Interviewer: The target is a thioredoxin family protein from Gammaproteobacteria: MLMANVLKKSVAIATLSLLGSLSSVYALTFEPFTEAKFNTLKKSNSAFLIDVRADWCPTCKKQHEILKDYQTLNPNSGITVLEVDFDKQKQWVKYFKAPRQSTFALYKGNKQIWFAVAETKSEAIFKQLDAVKVVSK

The starting design is an 84-residue minibinder: DEVENFINIIKELIEKAKSREFSIEELKILVDVMKDSMMDYFYFEDNGIATEEQIAEIKKYLMILEDLITDKMQETGFYEKLNQ

Backbone model:
């Protein structure tokens, strides 16, 4: 009876450890957009945000500060921001159907979850990111 | 000058769009205008048609026009309706 309970706890601990090890979590990260990374994130069913931006765009600066706030507040979101250069990556601006800089397209794997242009309300942005962030058990 | 004509058209669009409201149908047209203007900017830059000074001027006025259009879209919830 006592041995059976110890074995059940050991199996439960091992199962919980394996489930925990399936989750790799990190804070929201910023990376330059590349096709290779985009394909990798789609294939792995990852959460990622396409951020069509330019350095000369004041709205993009406001959006970046909001994303940095999210990064600080959510150390384990597991979200990658892929920064599409509006001036140098025009093919990808067209691909994502961005009508201007300051365009967000949020993905989970192959699925576009959210598309928005010039959004600068933190509550609106956080709500969408919260919907796709990695949930830690 | 093709570039100067483009800049003047953007300025005129800004002035005509200022301080009026737009229907959802009018906003659909303005989104197309915004995309077409972006494509013209790309064409001028990629083909070396515009000087660096003209590119800076294009960016300035395109930003003003784009902000005006997107402010109107946010006021109506335009993209919120499209994200259903």
């Amino acid at each position: 009876m006592l041995m059976a309970n110890v074995l059940k706890k050991s199996v439960a601990i091992a199962t919980l450890s394996l489930l925990g090890s399936l989750s790799s979590v990190y804070a929201l990260t910023f990376e330059p957009f590349t096709e290779a990374k985009f394909n990798t994130l789609k294939k792995s069913n990852s959460a990622f945000l396409i951020d069509v931006r330019a350095d000369w765009c004041p709205t993009c600066k406001k959006q970046h500060e909001i994303l940095k706030d999210y990064q600080t507040l959510n150390p384990n979101s597991g979200i990658t921001v892929l920064e599409v250069d509006f001036d140098k990556q025009k093919q990808w601006v067209k691909y994502f159907k961005a009508p201007r800089q300051s365009t967000f397209a949020l993905y989970k794997g192959n699925k576009q979850i959210w598309f928005a242009v010039a959004e600068t309300k933190s509550e609106a942005i956080f709500k969408q990111l919260d919907a796709v962030k990695v949930v830690s058990k | 000058d093709e570039v100067e004509n483009f800049i003047n058209i953007i300025k005129e669009l800004i002035e005509k769009a200022k301080s009026r409201e737009f229907s959802i149908e009018e906003l659909k047209i303005l989104v197309d205008v915004m995309k077409d203007s972006m494509m013209d900017y790309f064409y001028f830059e990629d083909n070396g048609i515009a000087t660096e000074e003209q590119i800076a001027e294009i960016k300035k006025y395109l930003m003003i026009l784009e902000d005006l259009i997107t402010d109107k879209m946010q006021e109506t919830g335009f993209y919120e309706k499209l994200n259903q």

Where do they meet?

Designer: Binder helix 2 lies against the target's Phe86, Val93 and Pro99, with Asp87, Lys90 and Lys94 alongside. Helix 3 runs past the target's Trp56, Arg100 and Gln101, and helix 4 reaches its strand residues Phe115 and Val117. All structures and binding outcomes here are computed, with no experiment behind them.

Interviewer: The first candidate carries M38K and K59Y. Do they compromise recognition of the target?

Designer: Yes, predicted recognition is severely compromised. Binder Met38, in helix 2, packs against the target's Phe86, Val93 and Pro99, while Lys59, in helix 3, touches the target's Trp56 and pairs with its Asp87. The candidate has no reliable pose. Burying a charge or losing a salt bridge could each hurt, but the two mutations can't be separated.

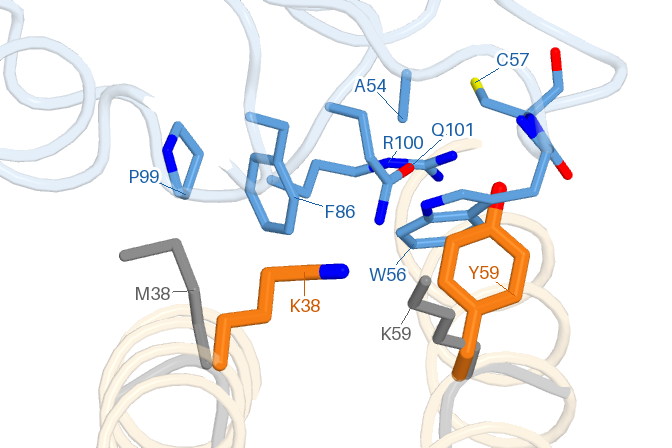
M38K and K59Y laid onto the earlier pose near the target's Trp56, Phe86 and Pro99, with old side chains gray, new ones orange and target residues blue. Each close-up shows one of several predicted models, with close polar atoms joined by dashes; the text counts only contacts that most of the models share.

Interviewer: Does K35F raise, lower or preserve binding?

Designer: It preserves predicted binding. In helix 2, lysine touches the target's Pro99, and phenylalanine also reaches Lys97 and Ala98. Elsewhere, helix 4 gains some packing, but binder Tyr41 loses the target's Phe86 and Asp87. The gains and losses may cancel, and the starting design remains the running best.

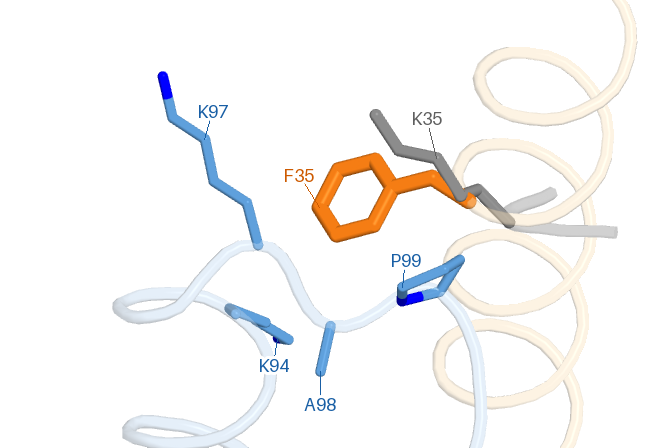
K35F beside the target's Lys97, Ala98 and Pro99.

Interviewer: I'm worried T70D might wreck binding. Should I be?

Designer: Yes, binding is predicted to worsen sharply. Binder Thr70, in helix 3, hydrogen-bonds to the target's Arg100 and packs against Val117 and Ala118. With aspartate, no dependable pose emerges. A carboxylate may be a poor neighbour for those nonpolar residues, even with an arginine nearby.

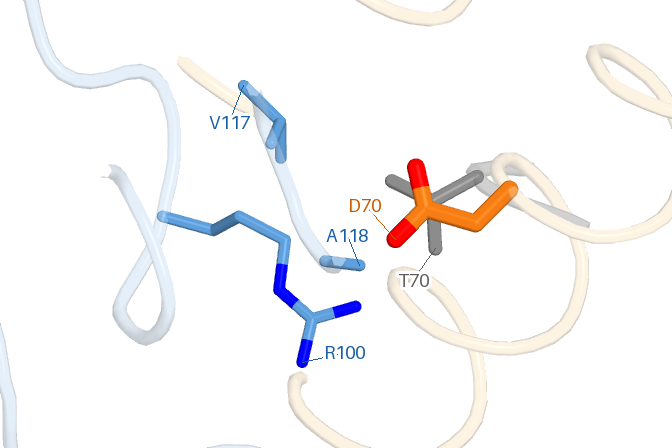
T70D laid onto the earlier pose by the target's Arg100, Val117 and Ala118.

Interviewer: Would ordering M34D give me a better binder than I have now?

Designer: No, an equivalent one is expected. This helix 2 methionine rests on the target's Pro99 and Arg100, whereas aspartate only grazes Arg100. Binder Met38 picks up Arg100, which may compensate, though it lets go of the target's Val93. We keep the methionine.

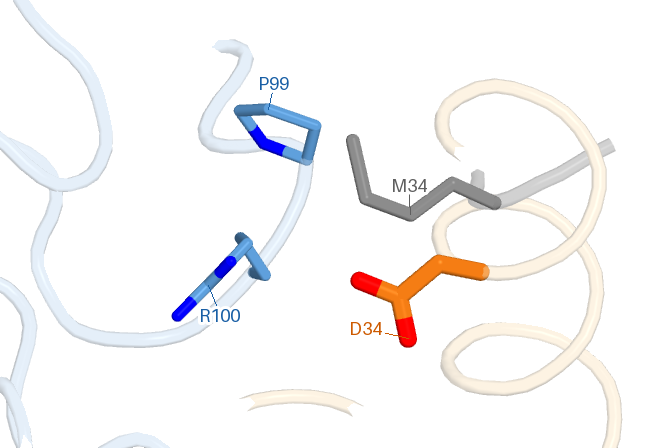
M34D next to the target's Pro99 and Arg100.

Interviewer: Do Q74F and N83Y together compromise recognition?

Designer: Yes, predicted recognition suffers. Binder Gln74 in helix 3 and Asn83 in helix 4 hydrogen-bond to the target's backbone at Ala118 and Phe115, respectively. The candidate docks differently, with Phe74 making no lasting contact and Tyr83 lying against the target's Lys90. Losing those bonds may unsettle the pose, but I can't single out either mutation.

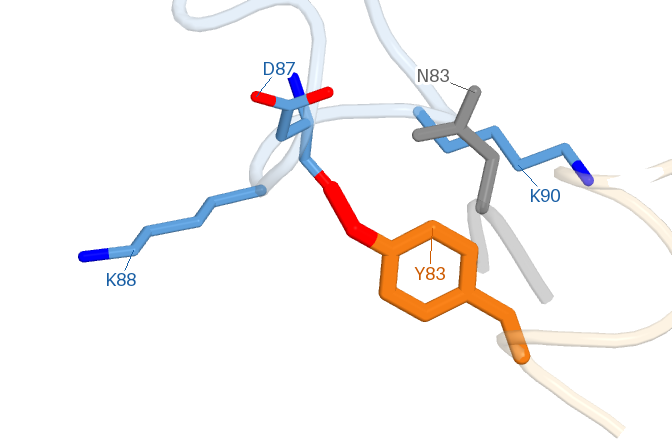
N83Y near the target's Asp87, Lys88 and Lys90, with the old binder laid onto the new pose.

Interviewer: Does E66F raise, lower or preserve binding?

Designer: It raises predicted binding greatly. Binder Glu66, in helix 3, forms a salt bridge with the target's Arg100 and a hydrogen bond to Gln101. Phenylalanine gives up both, but keeps the packing and backbone hydrogen bond with Arg100. Binder Tyr41 also gains the target's Trp56. An aromatic face can lie well against arginine and costs less to pull out of water than a carboxylate, which may explain the gain. This becomes the running best.

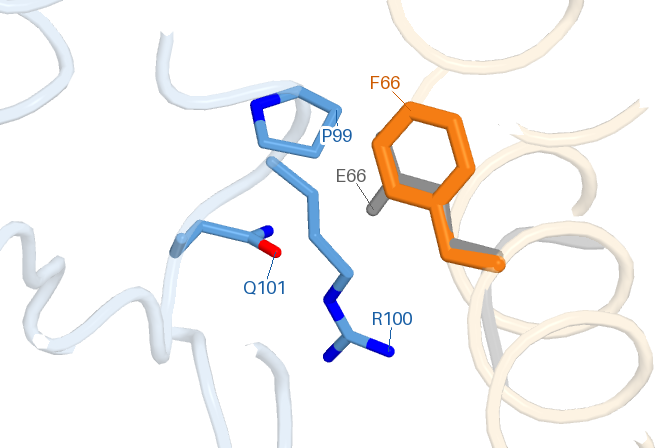
E66F with the target's Pro99, Arg100 and Gln101.

Interviewer: Should I worry about Y41H?

Designer: Yes, modelled binding falls steeply. From helix 2, Tyr41 packs against the target's Trp56 and Phe86 and hydrogen-bonds to Asp87. Histidine merely brushes Phe86. It is probably too short to span the aromatic patch and reach the acid.

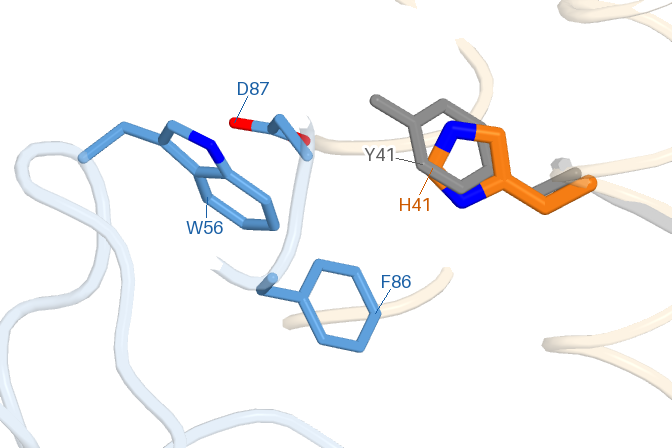
Y41H among the target's Trp56, Phe86 and Asp87.

Interviewer: Would M39E be a better binder to order?

Designer: No, a worse one is predicted. Binder Met39, in helix 2, packs against the target's Lys94. Glutamate offers the opposite charge to that lysine, yet hardly reaches it. The useful contact seems to be nonpolar, as lysine's long hydrocarbon stem allows.

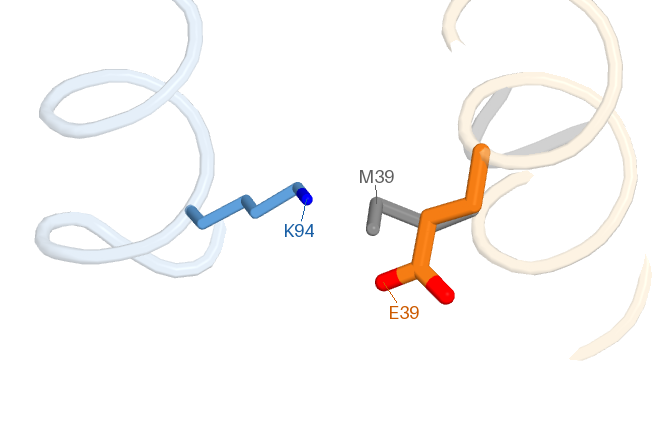
M39E beside the target's Lys94.

Interviewer: Does N83L compromise recognition?

Designer: No, predicted recognition is unaffected. In the running best, this helix 4 asparagine only skims the target's Trp114 and Phe115, and leucine makes no consistent contact. There is apparently little to lose, and the asparagine stays.

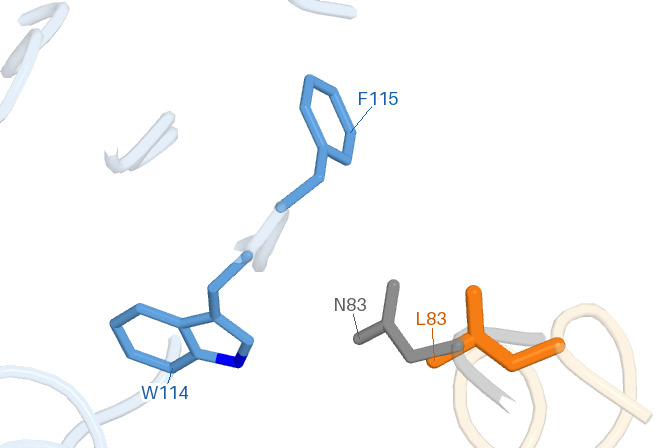
N83L near the target's Trp114 and Phe115.

Interviewer: Do T70Y and Q74N together raise, lower or preserve binding?

Designer: They lower predicted binding drastically, leaving no trustworthy pose. In the running best, Thr70 hydrogen-bonds to the target's Arg100 and touches Ala118, while Gln74 bonds to the backbone of the target's Val117. Tyrosine may be too bulky, or asparagine too short. The pair doesn't tell us which.

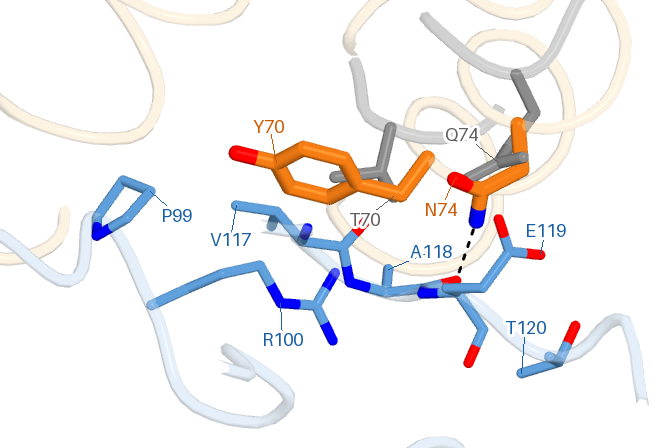
T70Y and Q74N by the target's Arg100, Val117 and Ala118.

Interviewer: Might M34W wreck binding?

Designer: Yes, binding is predicted to be far worse, with no settled pose. Methionine here lies against the target's Pro99 and Arg100. Since the smaller aspartate is tolerated in the starting design, I suspect the trouble is fitting a large, rigid ring against that loop.

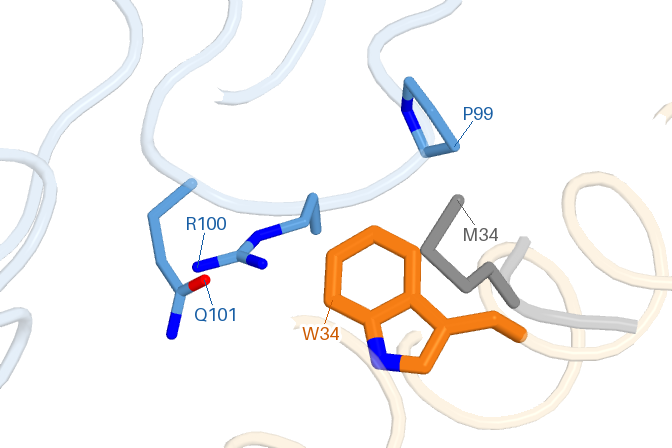
M34W laid onto the earlier pose at the target's Pro99, Arg100 and Gln101.

Interviewer: Would ordering K59D get me a better binder?

Designer: No, a much worse one is expected, and its placement is uncertain. In the running best, binder Lys59 packs against the target's Trp56. Aspartate lacks the long stem for that, and might also be repelled by the target's Asp87, this lysine's partner in the starting design.

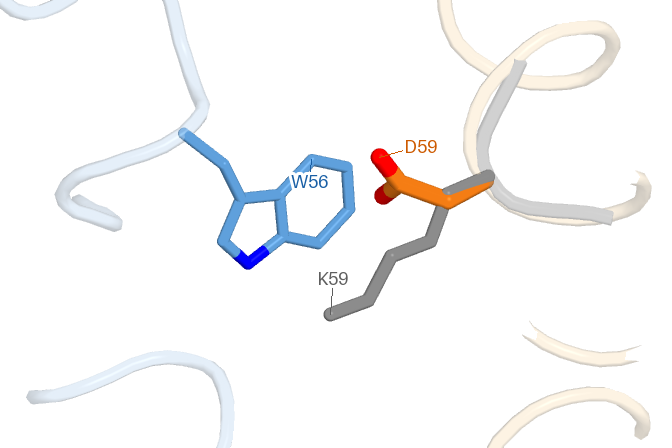
K59D laid onto the earlier pose beside the target's Trp56.

Interviewer: Does M63Y compromise recognition?

Designer: Yes, heavily, according to the prediction. Binder Met63, in helix 3, also leans on the target's Trp56. With tyrosine, no convincing pose appears. A stiff ring may not fit where a flexible chain does.

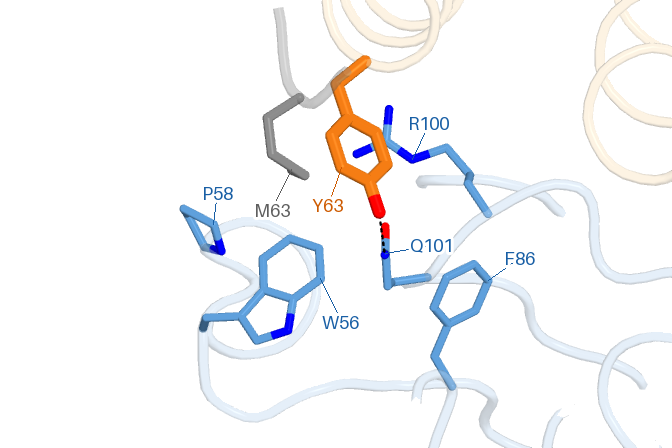
M63Y near the target's Trp56, Pro58 and Gln101.

Interviewer: Does E80G raise, lower or preserve binding?

Designer: It preserves predicted binding. Neither glutamate nor glycine at this helix 4 position holds a contact with the target, which probably explains the indifference. The mutation isn't carried forward.

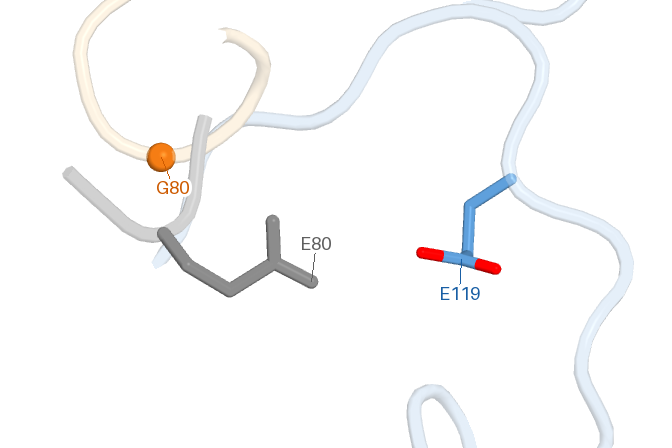
E80G with the target's Glu119.

Interviewer: Should I be worried about M63N?

Designer: No, it is predicted to enhance binding. Asparagine keeps methionine's packing on the target's Trp56 and adds hydrogen bonds to that residue's backbone and to Gln101. Binder Phe66 now packs against Gln101 too. Taken with the tyrosine result, this suggests a tight spot with polar partners that a small amide can satisfy. It becomes the running best.

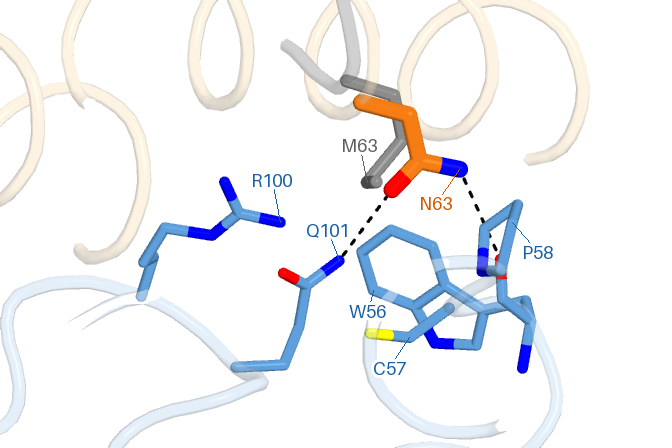
M63N among the target's Trp56, Arg100 and Gln101.

Interviewer: Would ordering T70D with Y79W give me a better binder?

Designer: No, the predicted binder is far worse. Asp70 trades threonine's hydrogen bond for a salt bridge with the target's Arg100 and still touches Ala118. In helix 4, Trp79 packs against the target's Phe115 and Val117 as tyrosine does. Binder Gln74 loses its bond to the target's Ala118 backbone, but the contacts hardly explain so large a drop. T70D alone hurts the starting design, making it the likelier cause, though Y79W isn't cleared.

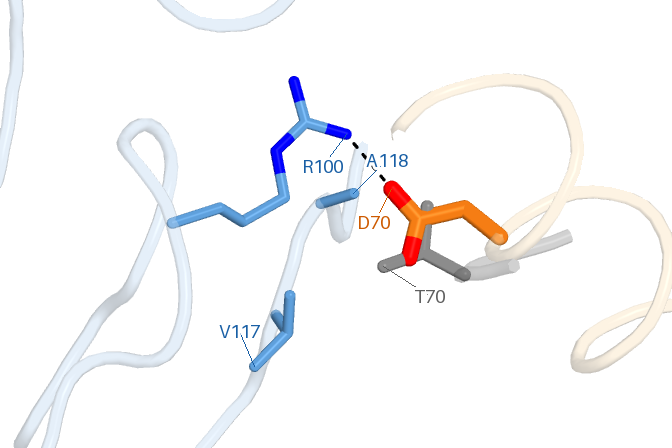
T70D against the target's Arg100, Val117 and Ala118.

Interviewer: Do M38T and D40Q compromise recognition?

Designer: No, predicted recognition improves. Thr38 keeps methionine's contact with the target's Phe86, gives up packing on Val93 and Pro99, and hydrogen-bonds to the Pro99 backbone. Binder Val31 now packs against Pro99. Position 40, also in helix 2, has no stable contact either way. A smaller residue at 38 may let the helix settle closer, but removing the charge at 40 could matter too. Both enter the running best.

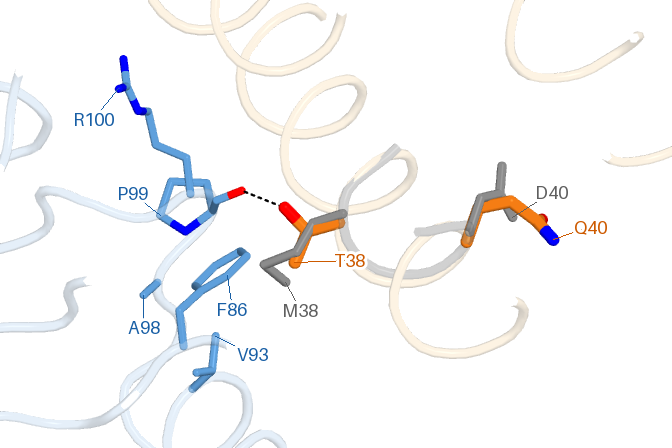
M38T and D40Q with the target's Phe86, Val93 and Pro99.

Interviewer: Which design comes out best overall?

Designer: That last candidate, which carries M38T, D40Q, M63N and E66F: DEVENFINIIKELIEKAKSREFSIEELKILVDVMKDSTMQYFYFEDNGIATEEQIAEIKKYLNILFDLITDKMQETGFYEKLNQ

Its modelled interface is confident, and its predicted binding is far better than the starting design's.

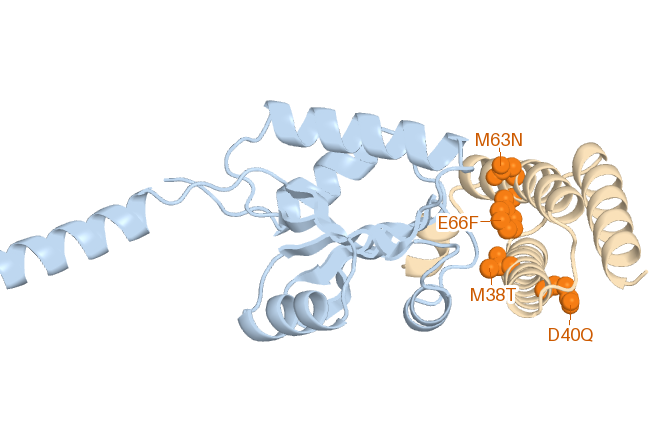
The whole final complex, with the target pale blue, the binder pale orange and side chains that differ from the start as orange spheres.

Interviewer: So what does this target want from a binder?

Designer: On helix 3, the predictions favor phenylalanine at 66 against the target's Arg100, a small amide at 63 bridging the target's Trp56 and Gln101, and lysine at 59 along Trp56. They also favor keeping the small, neutral Thr70 by the target's Arg100 and Ala118.

On helix 2, they favor Tyr41 across the target's Trp56, Phe86 and Asp87, and methionine at 39 against its Lys94. Threonine at 38, bonding to the target's Pro99 backbone, appears only alongside D40Q. The best design also retains Phe42 and Tyr79 on nonpolar target patches, Glu45 and Asp46 paired with the target's Lys90, Asp67 with its Arg100, and Gln74 bonded to its backbone, though none is changed on its own. Binder positions 35, 80 and 83 look more forgiving.

The predictions argue against bulky rings at 34 and 63, histidine at 41, and acids at 39, 59 and 70. A positive charge on this target is not reason enough to put an acid opposite it, since close packing and well-placed hydrogen bonds fare better in these models.